The target is a DinB-like domain-containing protein from Actinomycetota.

Target sequence: MWSPLEYACHVRDVCRIFRGRLEMMLREDDPVFPNWDQDEAAVEDAYNAQDPETVGRQFADEAQATAAAFDAVKSGEWDRTGRRGDGKDFTISSFARYFLHDIEHHLKDAEPARR

Starting minibinder sequence: QEEEEEEEEEEEEEEAEFGIRKLARVLRKFAKISRSIFENAGGNFEEAIEEVFERMIELLESQ

Computed backbone of the complex, before any changes:
Amino acid sequence: MWSPLEYACHVRDVCRIFRGRLEMMLREDDPVFPNWDQDEAAVEDAYNAQDPETVGRQFADEAQATAAAFDAVKSGEWDRTGRRGDGKDFTISSFARYFLHDIEHHLKDAEPARR
Amino acid sequence: QEEEEEEEEEEEEEEAEFGIRKLARVLRKFAKISRSIFENAGGNFEEAIEEVFERMIELLESQ
Repeated sequence: MWSPLEYACHVRDVCRIFRGRLEMMLREDDPVFPNWDQDEAAVEDAYNAQDPETVGRQFADEAQATAAAFDAVKSGEWDRTGRRGDGKDFTISSFARYFLHDIEHHLKDAEPARR
Repeated sequence: QEEEEEEEEEEEEEEAEFGIRKLARVLRKFAKISRSIFENAGGNFEEAIEEVFERMIELLESQ
């Protein structure tokens, strides 16, 4: 179970990774996204040792950049597609809905007792 | 027949745009929430993270 700091690192990185997936769908024809293992990332990047002030700033920056990227998607691009390695298909539109549900899920998981 | 297909296409386009714009709006609000809380944290940054999460959850529940 992750601490609040580790969850903050996680949601920062989800924004970064998912923005990259959007960019792949805009740039490439039906790309397959690189795998990203959130548990490996938390260990490899030592989430529990990162500086809270830095993490908060990075999260704000990544969220803003990701919002801007989705705002820039034009109506002719909404149907562009991409795939996860497990075969799940997305359009940019369905990916945006998936992304929001993923955020909601992570925030509910972060509610556990504070320390 | 063509009218029915046209209406379905319009509904699909509206749903697509709504999802994209909603996600972007939520993310912009998250960024503003984090910046505001961290600007006022006074050095108490671990508590600021917890406050950011509480505020983000409240935002999602109000959407």

All structures and changes in binding described here are computed predictions, not measurements.

The first mutant carries A31M and I57M in the binder, and its modelled interface deteriorates sharply. In the starting design, A31 in helix 1 lies against the target's A60 and Q64, and I57 in helix 2 against the target's L107 and E111. The mutant cannot be placed reliably. Methionine may be too long for the space an alanine fills, but either mutation could be responsible. The starting design remains the current lead.

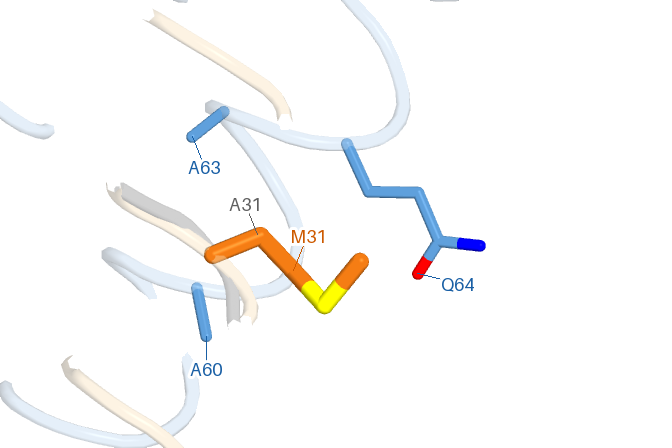
A31M beside target residues A60, A63 and Q64, with the old side chain in gray, the new one in orange and the target's residues in blue. Dashes in these pictures mark polar contacts in a single prediction; the text goes by what most predictions agree on, which may be fewer bonds.

With E46Y and F53L, the modelled interface improves. Position 46 touches the target's P52 before and after. Position 53 keeps the target's P4 and Y7, eases away from A8 and L107, and reaches R114, while the binder's I49 gains the target's V55. The smaller leucine may let helix 2 settle more closely, although the tyrosine could also contribute. Both mutations are carried forward in the current lead.

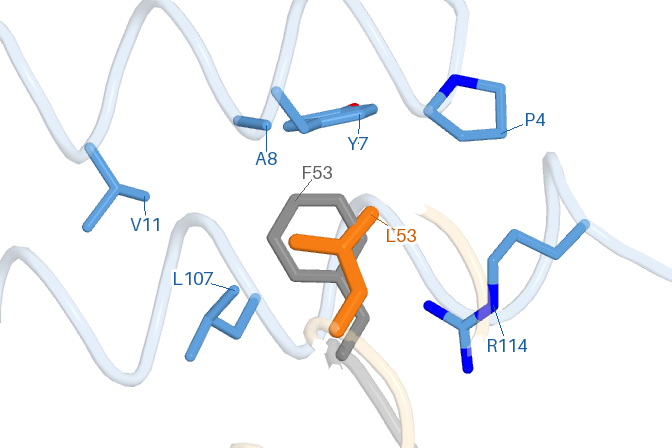
F53L among target residues P4, Y7, A8, V11, L107 and R114.

Y46F together with L53A makes the modelled interface deteriorate severely. F46 still meets the target's P52, but A53 only grazes the target's P4 and no longer reaches Y7 or R114. Alanine probably leaves a gap where leucine supplied buried nonpolar surface.

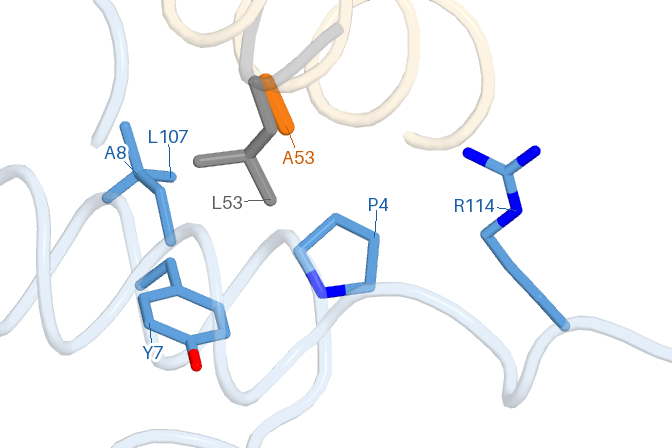
L53A with target residues P4, Y7, A8, L107 and R114.

The next mutant combines A31L and F45I, and the modelled interface deteriorates greatly. In the lead, F45 rests on the target's P52 and E53, but the mutant has no dependable binding mode. Both mutants that enlarge A31 have now fared badly, which suggests little room beside the target's A60 and Q64, though neither tests this alone.

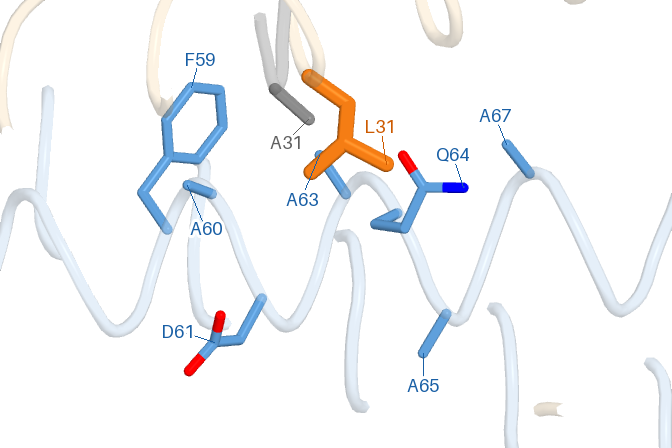
A31L, superimposed on the lead's pose, near target residues A60, A63, Q64 and A67.

E15K and F45E leave the modelled interface about level. The binder's E15 only brushes the target's R97, and K15 finds no lasting partner. E45 retains the target's P52 but brings its negative charge near D51 and E53. Despite this potential repulsion, the aromatic ring at position 45 appears dispensable. The lead is unchanged.

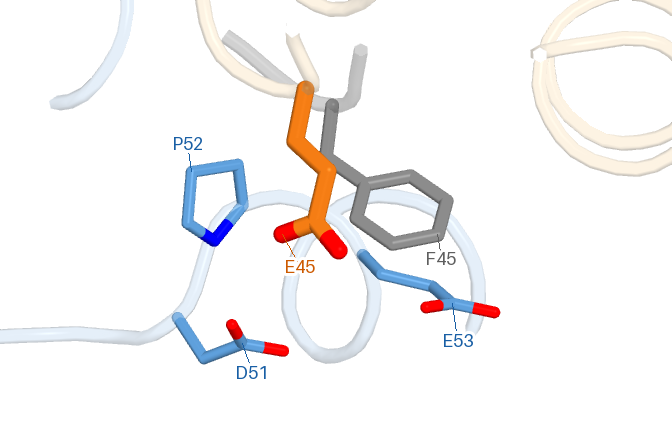
F45E next to target residues D51, P52 and E53.

Swapping neighbouring charges with E54R and R55E has no clear effect on the modelled interface. Position 54 lies against the target's R114 with either charge, and position 55 has no consistent target contact. The binder's Y46 also slips off the target's P52, so that contact seems minor. Neither mutation is kept.

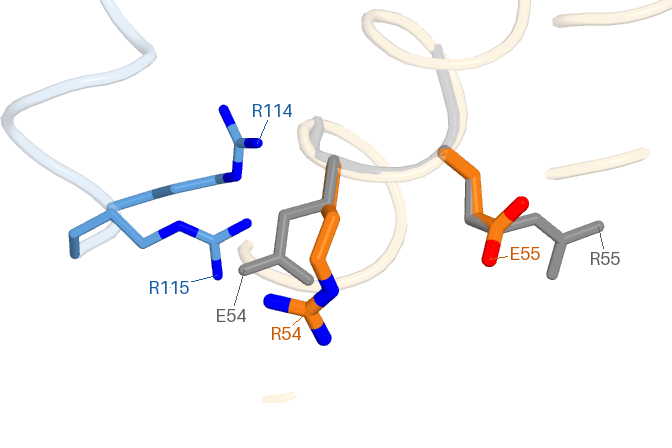
E54R and R55E near target residues R114 and R115.

When A16L is paired with L27R, the modelled interface deteriorates drastically. In the lead, A16 touches the target's W78, and L27 nestles among the target's T66, A67 and F99. No convincing complex is predicted for the mutant. Burying a charge in that largely nonpolar site is the likely cost, although crowding at position 16 cannot be excluded.

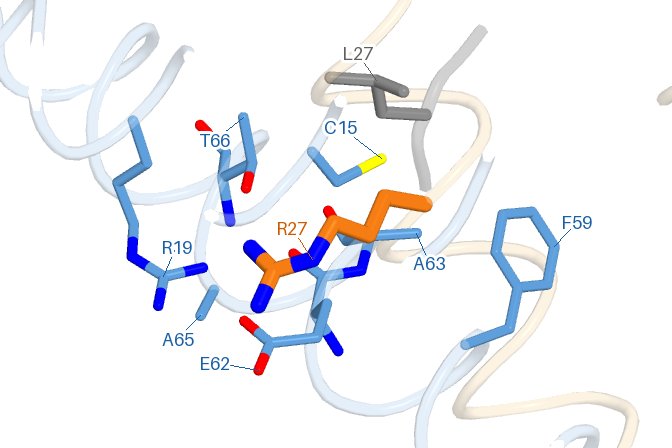
L27R, superimposed on the lead's pose, among target residues C15, R19, F59, A63 and T66.

The mutant with M56S and L60I has an essentially unchanged modelled interface. Serine gives up most of methionine's contact with the target's F59 and L107, while position 60 stays against the target's E104. In helix 1, L27, F30 and S34 pick up the target's A63, L107 and A60 respectively, which may compensate. The lead stands.

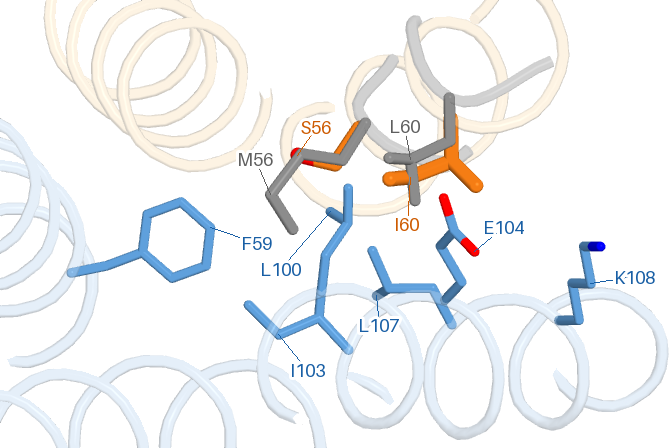
M56S and L60I with target residues F59, I103, E104 and L107.

V26I and L27Y cause the modelled interface to deteriorate steeply. I26 scarcely reaches the target's L100, on which valine rested. Y27 keeps the target's T66 and F99 and extends to C15 and A63, but loses A67, and the binder's F30 comes away from the target's I103. The bulky ring may wedge helix 1 out of position, so new contacts need not mean a better fit.

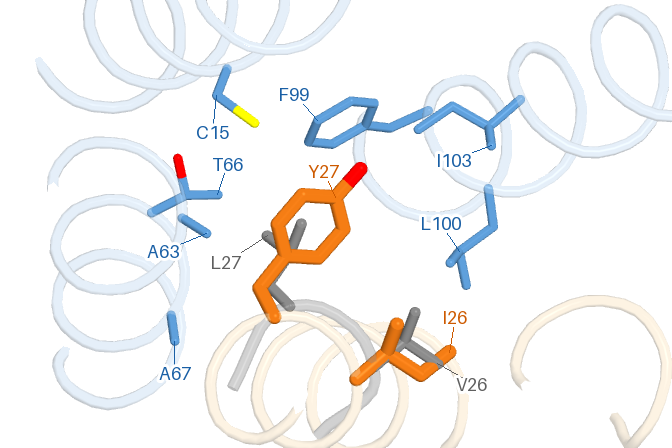
V26I and L27Y with target residues C15, A63, T66, A67, F99 and L100.

With Y46F and L53F, the modelled interface deteriorates. F46 stays on the target's P52. The restored F53 keeps the target's P4 and Y7 and trades R114 for L107, A110 and E111, while the binder's I49 loses the target's V55. The earlier L53A mutant also carried Y46F and fared worse still, so phenylalanine appears to suit this site better than alanine. Leucine may fit best, but that comparison is entangled with position 46.

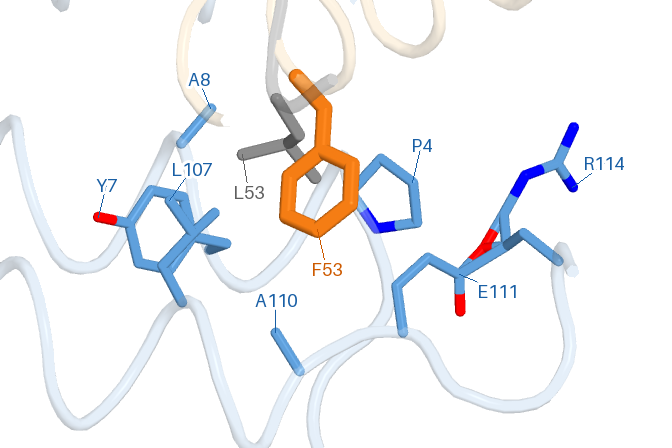
L53F among target residues P4, Y7, L107, A110, E111 and R114.

Introducing E15D and V26K, the next mutant shows a modelled interface that deteriorates heavily. Its placement on the target is uncertain. The binder's E15 is peripheral and tolerated lysine earlier, so suspicion falls on V26K, which replaces a nonpolar partner of the target's L100 with a charged one. Aspartate's weaker tendency to form helices could also matter.

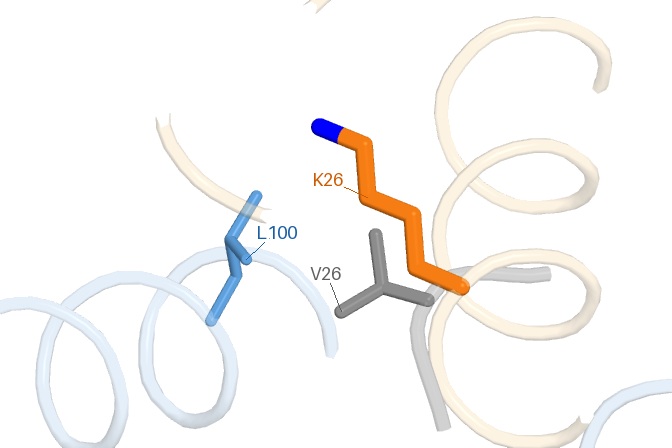
V26K beside target residue L100.

G19E and I57L yield a mutant whose modelled interface improves. G19 hardly touches the target's A96 and R97, whereas E19 lies against R97, offering a complementary charge and probably a steadier helix. L57 keeps the target's L107 and E111 and adds K108. Elsewhere, the binder's I20 gains the target's I92, and the binder's E61 no longer sits close to the like-charged target E111. The benefit cannot be divided between the mutations, and both join the current lead.

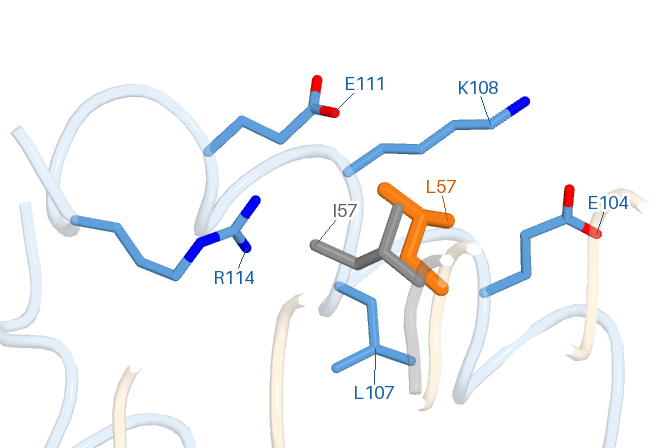
I57L with target residues E104, L107, K108, E111 and R114.

After E13Y and E17K, the modelled interface holds steady. Y13 rests on the target's S75 and W78, where glutamate only skimmed W78, and position 17 touches W78 with either charge. The binder's R21 loses its hydrogen bonds to the target backbone at F70 and V73, possibly cancelling any gain. The lead is retained.

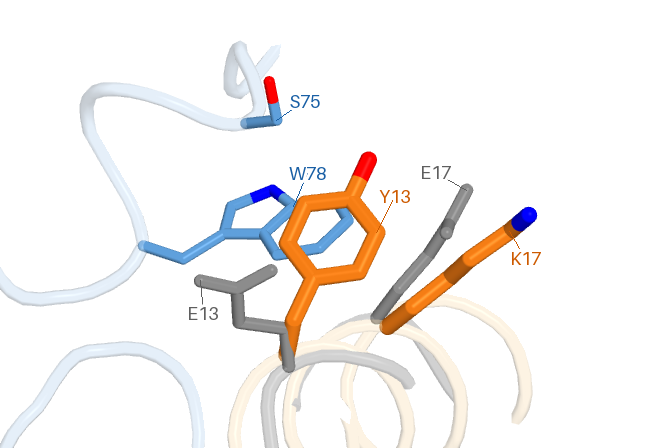
E13Y and E17K beside target residues S75 and W78.

Combining E13Y with F45Y makes little difference to the modelled interface. Y13 again meets the target's W78. Y45 preserves the contacts with the target's P52 and E53 and adds a hydrogen bond to E53. Such a bond at the rim probably gains little because water competes for it. Neither mutation is adopted.

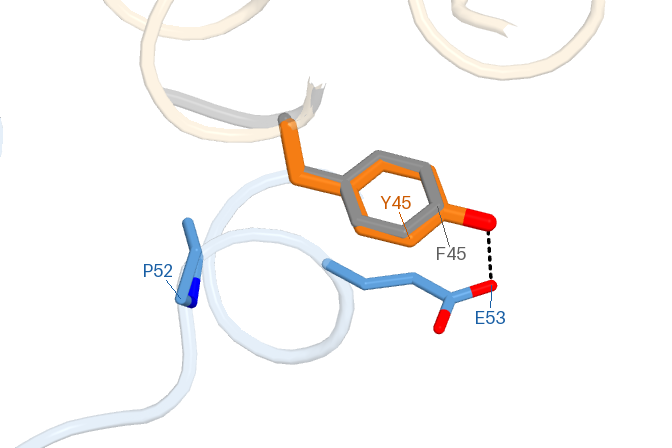
F45Y next to target residues P52 and E53.

For F30Y with R35M, the modelled interface deteriorates substantially. Y30 keeps the target's F59 and I103 but brings a hydroxyl into nonpolar surroundings. M35 forfeits arginine's salt bridge to the target's D61, its hydrogen bond to Q64 and most of its contact with A60. Those losses offer a ready explanation, though the hydroxyl may share the blame.

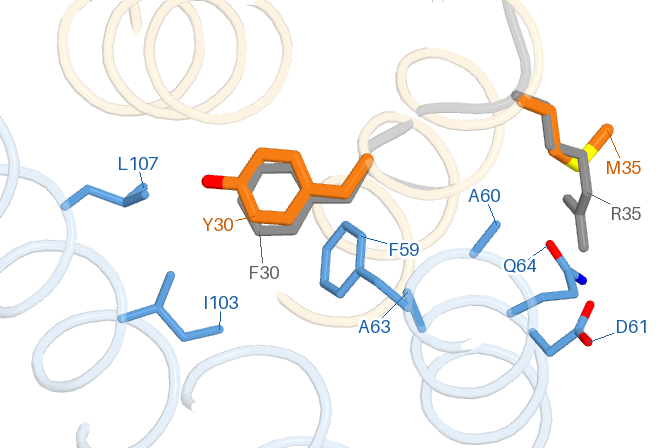
F30Y and R35M with target residues F59, A60, D61, Q64 and I103.

F30M and E61M leave the modelled interface much as it was. M30 holds the target's F59 but not I103, and M61 settles against the target's K108, which glutamate only brushed. Position 30 thus seems to accept a flexible nonpolar side chain, unless a gain at position 61 masks a loss. The lead stays in place.

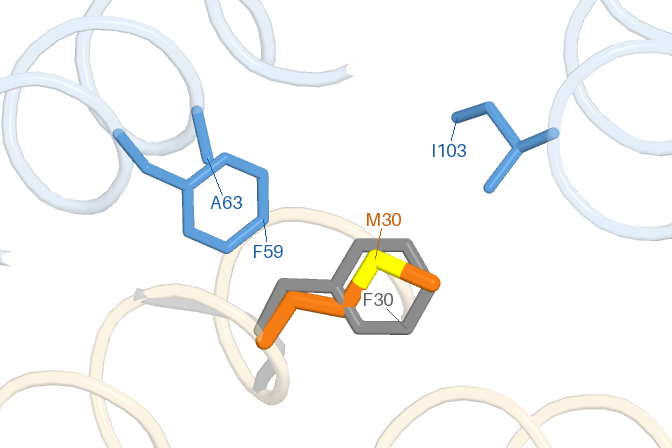
F30M with target residues F59, A63 and I103.

With S34T and F45Y, the modelled interface neither improves nor deteriorates appreciably. T34 exchanges serine's hydrogen bond to the target backbone at G56 for close contact with G56 and A60, while keeping F59. Y45 again forms a hydrogen bond with the target's E53, without evident benefit. These mutations are not carried forward.

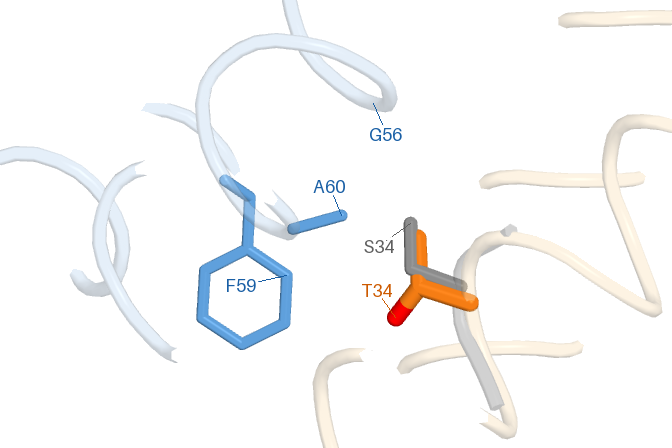
S34T against target residues G56, F59 and A60.

The best design overall carries G19E, E46Y, F53L and I57L. Its modelled interface is greatly improved over the start and is predicted with confidence.

Final minibinder sequence: QEEEEEEEEEEEEEEAEFEIRKLARVLRKFAKISRSIFENAGGNFYEAIEEVLERMLELLESQ

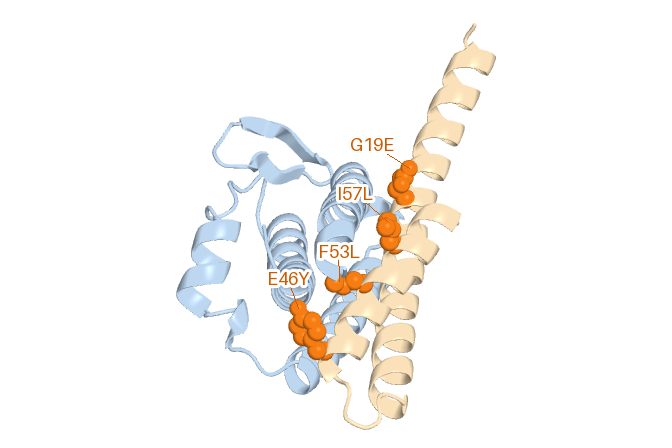
The final complex, with the target in pale blue, the binder in pale orange and the side chains that differ from the start as orange spheres.

For this target, the predictions favor a closely fitted nonpolar core on helix 1. The binder's I20 and L23, never varied, cover the region around the target's F70, W78 and F99. Valine at 26 meets the target's L100, leucine at 27 meets T66, A67 and F99, and phenylalanine or methionine at 30 meets F59. Position 31 is best kept small. At the edges, the favored designs retain R21 and R28 beside the target's D71 and R35 beside D61 and Q64, and add glutamate at 19 beside the target's R97.

On helix 2, the predictions favor aliphatic side chains: I49 and leucine at 53 near the target's P4 and A8, and leucine at 57 near the target's L107 and K108. Binder positions 13, 15, 17, 45, 54 and 55 appear permissive, with little to gain. The changes to avoid, each inferred from paired mutations, are charge at 26 or 27, added bulk at 26, 27 or 31, a cavity at 53, and a hydroxyl at 30 together with loss of the arginine at 35.